Designing a minibinder against a Lactiplantibacillus plantarum SIS domain-containing protein

Target sequence: MIYEIENDSNLVVFCISQSGETLQTLRVAQAARRNRQKIISLTGLQVNSLASLASIALYSYSEPKTWRGYNLTDKTPLFIIMKALFDRYFRNYV

Starting binder: SPIYIKIYKIKDEDGDDDFVVVVRKPKDQGLKAVVAAFILLGLAMLKGEDPEEAAEAVLKALS

The two are predicted to dock like this:
């Protein structure tokens, strides 16, 4: 992924991170910024480091929700949907 | 360079997945169209719509 960011032009780098604080994801976003690539972030609705690096910052908000003591609100439904979309897209191009 | 979409998975500190999608877009499609396509796919999946039909519609719109 860093090789494409450093070697190709006219890229859009879409970073999806609930916390926006994942170190490896931030390294990728920083590399994209250094190479003047467009960055779009999708994070939880809070101030975070990834959104501060993005050209366009998008947010997902879910009402806090617990079930049997587990917090199901902020990570699982969005990542399940995005993972399903990514898995299906990858299968169609591989 | 040809048009491509590449998807990468990164584990966060909680063991959850982050994703990085690297898109080389065609010159005649704007950044807004790519963002809209991803959002529409996500909304279709949330509503329980057929994800194959949604993905095909997005790919057709991007081509």
């Amino acid at each position: 992924m860093i090789y494409e960011i450093e070697n190709d032009s006219n890229l859009v780098v879409f970073c999806i991170s609930q916390s926006g604080e994942t170190l490896q994801t931030l390294r990728v976003a920083q590399a994209a910024r250094r190479n003047r690539q467009k960055i779009i972030s999708l994070t939880g609705l809070q101030v975070n480091s990834l959104a501060s690096l993005a050209s366009i910052a998008l947010y997902s908000y879910s009402e806090p929700k617990t079930w049997r003591g587990y917090n199901l609100t902020d990570k699982t439904p969005l990542f399940i949907i995005m993972k399903a979309l990514f898995d299906r897209y990858f299968r169609n191009y591989v | 360079s040809p048009i491509y979409i590449k998807i990468y998975k990164i584990k966060d500190e909680d063991g959850d997945d982050d994703f990085v999608v690297v898109v080389r877009k065609p010159k005649d499609q704007g950044l807004k169209a790519v963002v809209a396509a991803f959002i529409l796919l996500g909304l279709a999946m949330l509503k329980g719509e057929d994800p194959e039909e949604a993905a095909e519609a997005v790919l057709k719109a991007l081509s």

All structures and effects on binding described here are a model's predictions, not measurements.

The F19Y+K32E+V35I+M45L variant is predicted to bind about as well as the starting binder, which remains the current lead. On the binder's second strand, Tyr19 keeps phenylalanine's backbone hydrogen bonding and packing with target Ile16. In the binder's helix, Ile35 trades a marginal contact with target Ile40 for packing against Tyr89, Glu32 grazes target Phe90, and position 45 still has no steady partner.

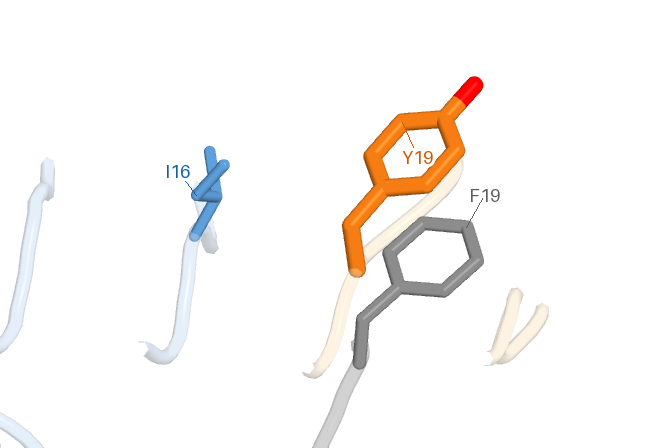
F19Y beside target Ile16, with the old side chain in gray, the new one in orange and the target in blue. Each close-up shows one of several predicted models, with close polar atoms joined by dashes; the description keeps to bonds found in a majority of the models.

Once I39A is introduced, the modelled interaction persists essentially unaltered, so the replacement is not kept. Helix residue Ile39 has no stable target contact in this pose, and alanine only brushes target Lys83 and Phe86, so there is presumably little to lose. Binder Arg24 gains a salt bridge to target Asp8.

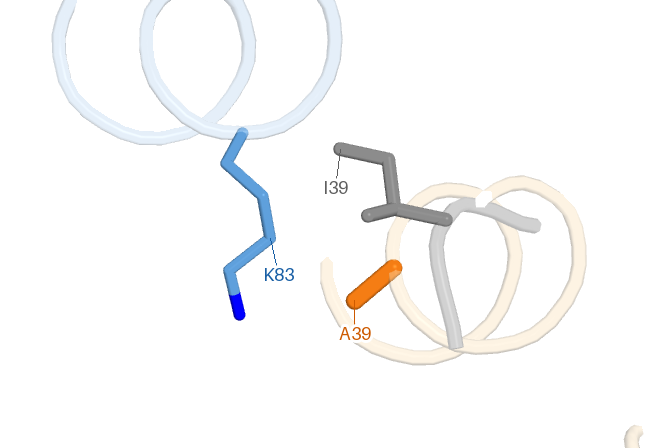
I39A with target Lys83.

The I10L+F19Y+V21A+V23L variant is expected to bind about as well as the current lead, which stays. Leu10, on the first strand, lies against target Met1, Gln24 and Thr25, as isoleucine does. Binder residues 19, 21 and 23 keep their backbone hydrogen bonds to target Ile16, Phe14 and Val12, although Tyr19 no longer packs against Ile16. Strand pairing uses main-chain atoms, which may explain the tolerance.

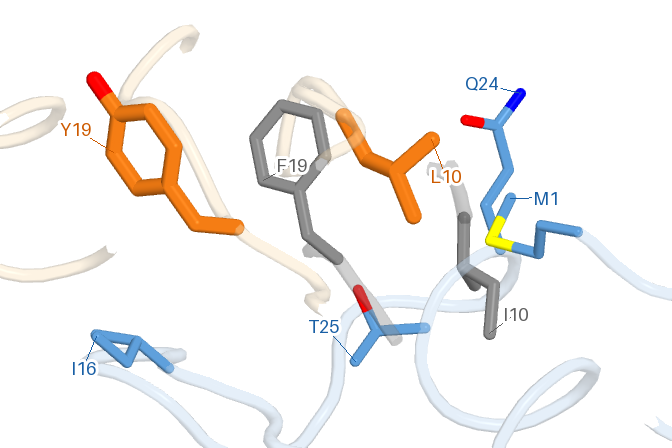
I10L and F19Y with target Met1, Ile16, Gln24 and Thr25.

Introducing I5L+E13R+F19M+F38Q is expected to lower binding, and the design is dropped. Polar Gln38 loses the helix's packing against target Phe14, loop residue Arg13 gives up glutamate's faint contacts with target Thr22 and Leu23, and the pose shifts. Met19 preserves the contacts with target Ile16, and position 5 remains without a partner. No single replacement can be blamed.

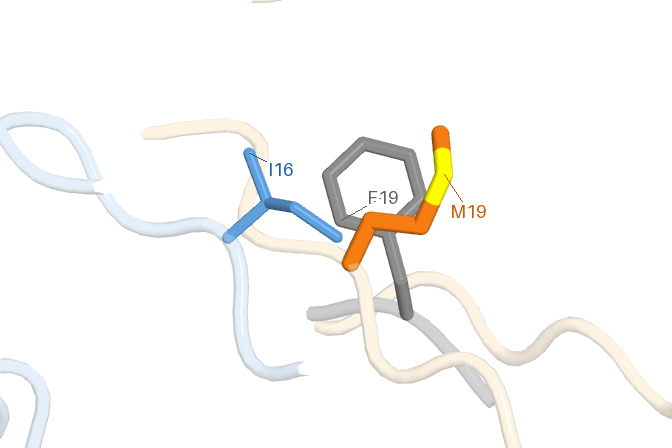
F19M beside target Ile16.

F38A is predicted to be binding-neutral and is not adopted. Alanine only just reaches target Phe14 and Met82, while binder Val20 moves from target Val28 to Cys15. The aromatic ring thus seems dispensable here, and its removal alone probably does not explain the previous design's decline.

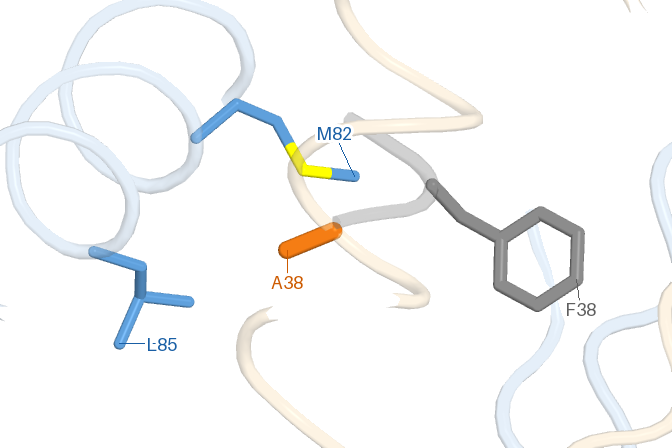
F38A with target Met82 and Leu85.

In the model, the M45T variant engages the target about as strongly as the current lead does, and it is set aside. Thr45 rests against target Ile80, where methionine has no steady contact. Binder Ile7, Phe19 and Leu31 also pick up target Phe90, Met82 and Lys38, respectively, so added contacts need not improve a prediction.

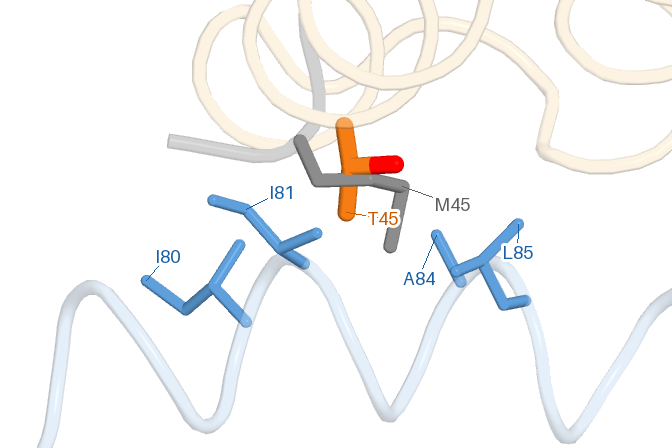
M45T with target Ile80, Ile81, Ala84 and Leu85.

The D17Y+V21T+K32E+L43M variant is predicted to bind better and becomes the current lead. In the helix, Met43 packs against target Met82 and Phe86, and Glu32 forms a hydrogen bond involving the backbone with target Tyr89; neither predecessor has a steady contact. Thr21 keeps the pairing with target Phe14, and Tyr17 has no lasting partner. Elsewhere, binder Asp14 gains a hydrogen bond to target Asn71, while binder Lys6 loses its salt bridge to target Glu4. Flexible, nonpolar methionine plausibly suits the hydrophobic target helix, but the gain belongs to the set.

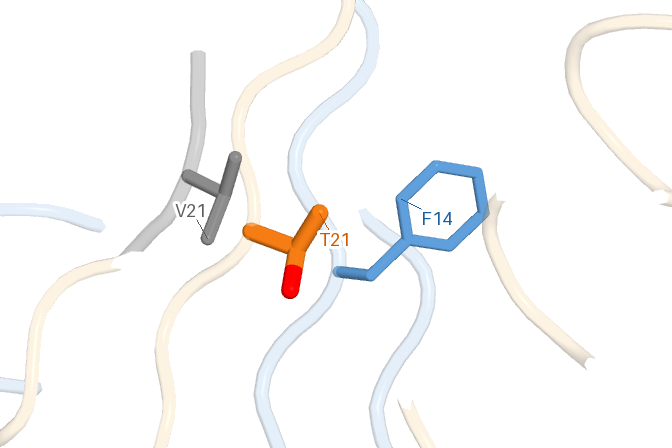
V21T beside target Phe14.

Once A33Q is introduced, the computed interaction strengthens, and this design takes over as the current lead. Helix residue Ala33 skims target Tyr89, whereas glutamine makes no steady target contact. The salt bridge from binder Lys6 to target Glu4 returns, but the local contacts do not explain the improvement.

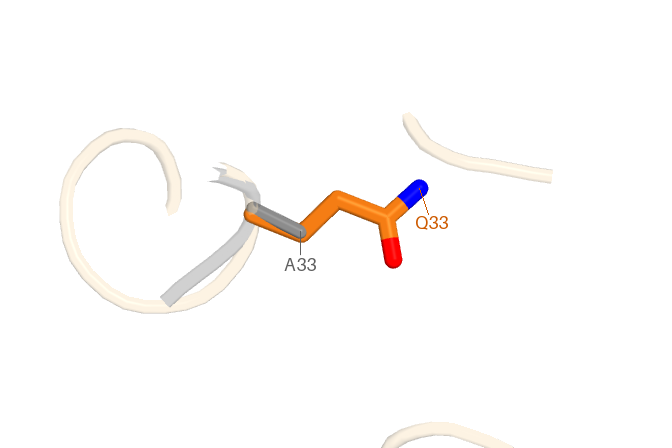
A33Q, with no target residue close enough to be drawn.

The T21V variant is predicted to bind far less avidly than the current lead, so Thr21 stays. The backbone pairing with target Phe14 survives, but the pose shifts: binder Val20 and Val22 lose their packing against target Cys15 and Val13, and binder Arg24 loses its salt bridge to target Asp8. Valine and threonine are similar in shape, so the hydroxyl may help settle this pose. That could depend on the surrounding sequence, since alanine is tolerated in an earlier combination.

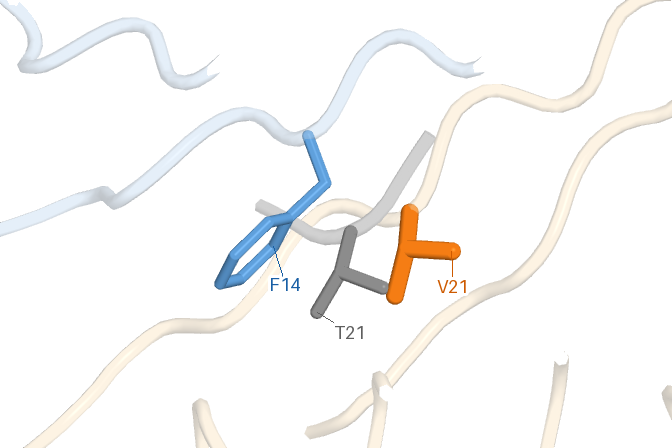
T21V beside target Phe14.

Introducing Y8E+E13M+D18N+V35E is expected to lower binding sharply, and the design is discarded. No reliable pose emerges, so only the old contacts can be read. Binder Tyr8 lies against target Met1 and hydrogen bonds to Glu4, binder Asp18 hydrogen bonds to target Ser17, Thr22 and Thr25, and binder Val35 packs against target Tyr89; Glu13 has no steady partner. Placing acids beside a glutamate and an aromatic ring, and neutralizing an acceptor among hydroxyls, could each contribute.

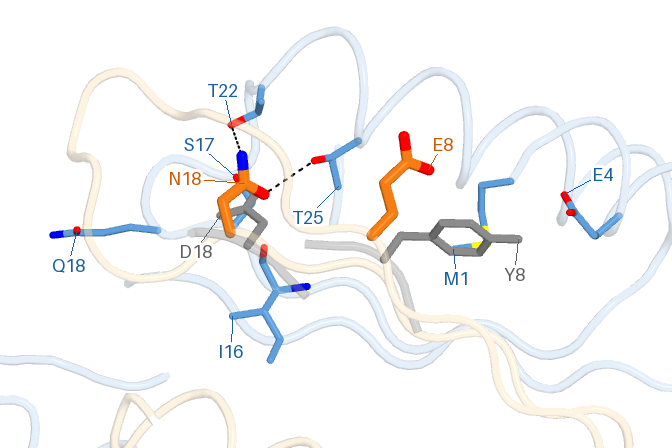
D18N and Y8E with target Met1, Glu4, Ser17, Thr22 and Thr25.

E13K+F19E+L46Y+K47A is a large predicted loss for binding and is not kept. Helix residue Leu46 nestles among target Ile16, Leu78, Phe79 and Met82, but tyrosine retains only Phe79, and Ala47 loses lysine's contact with that ring. Glu19 keeps its backbone pairing while bringing a charge near target Ile16, and position 13 remains unengaged. Binder Asp12 and Asp14 also lose hold of target Lys75 and Asn71. A poor fit at position 46 is one possible cause.

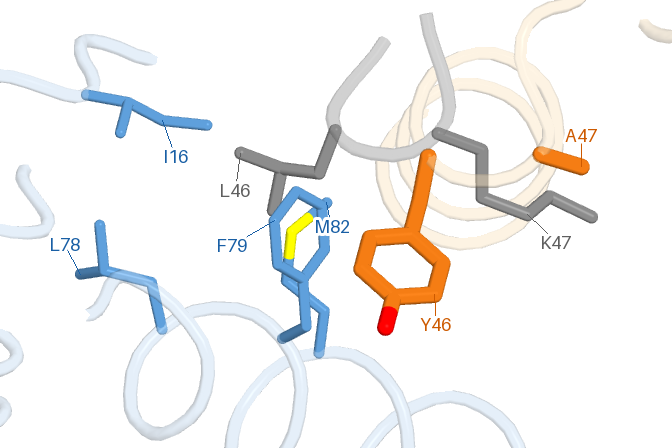
L46Y and K47A with target Ile16, Leu78, Phe79 and Met82.

In the model, the F19Y variant engages the target less strongly than the current lead does, so Phe19 stays. Backbone hydrogen bonding with target Ile16 is unchanged, and the contacts offer no explanation. The same replacement appears in neutral combinations on the starting binder, so its effect may depend on context.

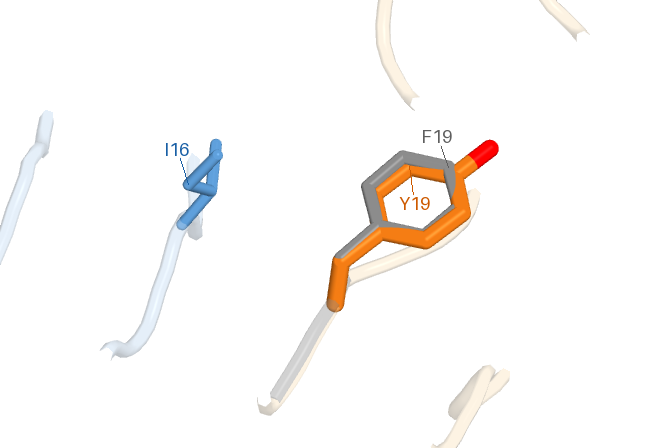
F19Y beside target Ile16.

The K6E variant is predicted to bind far worse and is rejected. On the first strand, Lys6 packs against and forms a salt bridge with target Glu4; glutamate does neither. Binder Tyr8 also loses its hydrogen bond to Glu4, and binder Asp12 its salt bridge to target Lys75. Since an earlier design improves without the Lys6 bridge, repulsion between like charges seems a better explanation than the missing bridge alone.

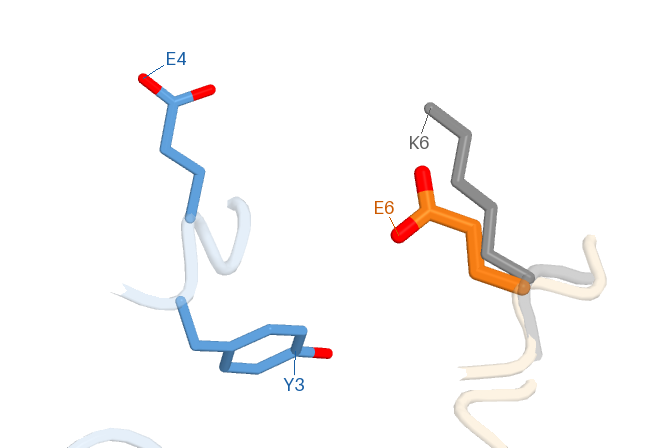
K6E with target Tyr3 and Glu4.

Once K6E+E32R+L46F+K47R is introduced, the modelled interaction weakens greatly, and the current lead is retained. Glu6 again loses target Glu4. In the helix, Arg32 exchanges the hydrogen bond with target Tyr89 for packing against Phe90. Phe46 touches target Lys75 and Phe79 but leaves Ile16, Leu78 and Met82, and Arg47 loses target Phe79. K6E is very costly by itself, so the other replacements cannot be judged separately.

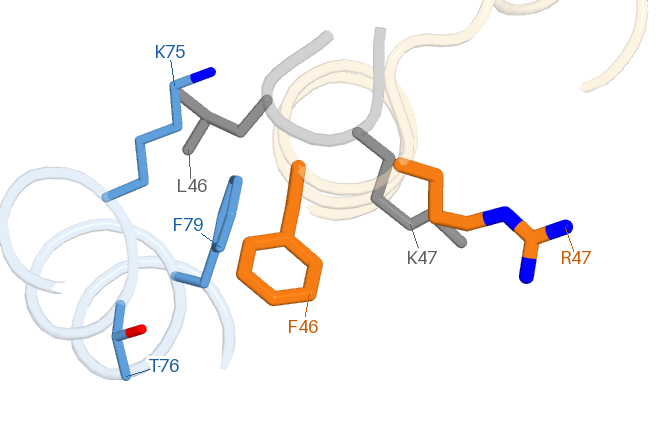
L46F and K47R with target Lys75, Thr76 and Phe79.

The I7A variant is predicted to bind more avidly than the current lead and replaces it. Neither side chain at this first-strand position steadily touches the target. Binder Val20 gains packing against target Met1, while the salt bridge from binder Lys6 to target Glu4 disappears. The benefit may be indirect, perhaps through how the binder's own strands settle.

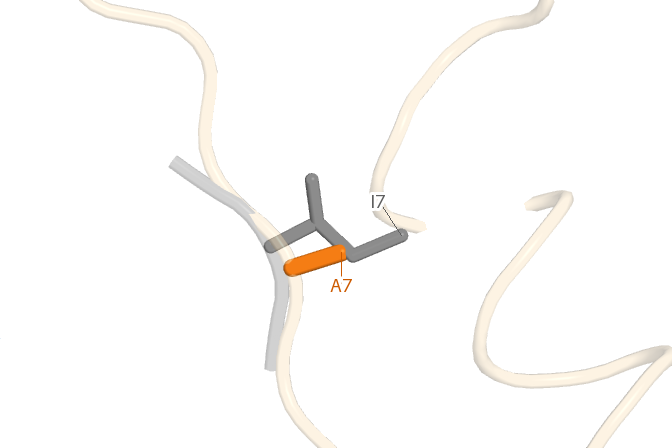
I7A, with no target residue close enough to be drawn.

Introducing V23I+V35I+F38K+K47E is expected to lower binding substantially, and the design is dropped. Binder Ile23, Ile35 and Glu47 keep their predecessors' contacts with target Val12, Tyr89 and Phe79, respectively. Lys38 still touches target Phe14 but loses Ile40, and binder Ile39 and Leu40 come away from target Phe90. A charge at position 38 may suit this nonpolar patch poorly, consistent with the earlier glutamine and alanine results, though it is not tested alone.

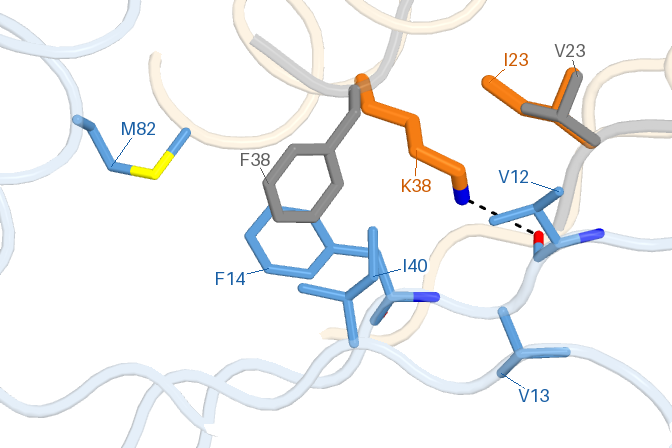
F38K and V23I with target Val12, Val13, Phe14, Ile40 and Met82.

The best design overall carries I7A+D17Y+V21T+K32E+A33Q+L43M. It has a confidently modelled interface and is predicted to bind far better than the starting binder.

Final binder: SPIYIKAYKIKDEDGDYDFVTVVRKPKDQGLEQVVAAFILLGMAMLKGEDPEEAAEAVLKALS

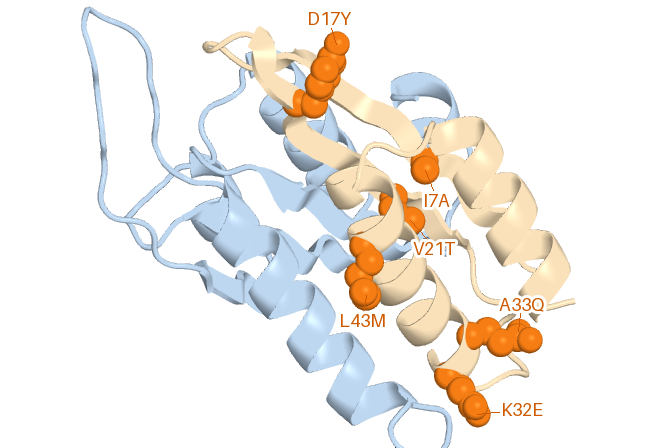
The final complex, with the target in pale blue, the binder in pale orange and the side chains that differ from the start as orange spheres.

The predictions favor a binder strand that pairs through the backbone of residues 19, 21 and 23 with target Ile16, Phe14 and Val12. In the improved designs, phenylalanine is preferred to tyrosine at 19 and threonine to valine at 21. Alongside runs a largely nonpolar helix face: binder Val35, Ile39, Leu40 and Met43 cover the target's Met82, Leu85, Phe86, Tyr89 and Phe90 patch, Phe38 meets target Phe14 and Ile40, and Leu46 fits against target Ile16, Leu78 and Phe79.

Polar contacts complete the modelled interface, with binder Asp18 at target Ser17, Thr22 and Thr25, binder Asp12 and Asp16 at target Lys75, binder Tyr8 at target Glu4, and binder Arg24 at target Asp8. Away from direct contact, the predictions prefer alanine at binder position 7 and glutamine at 33. They most clearly disfavor glutamate at 6 and a return to valine at 21. On weaker evidence from combined replacements, they also discourage aromatic residues at 46, polar or charged ones at 38, and disturbing Tyr8, Asp18 and Val35 together.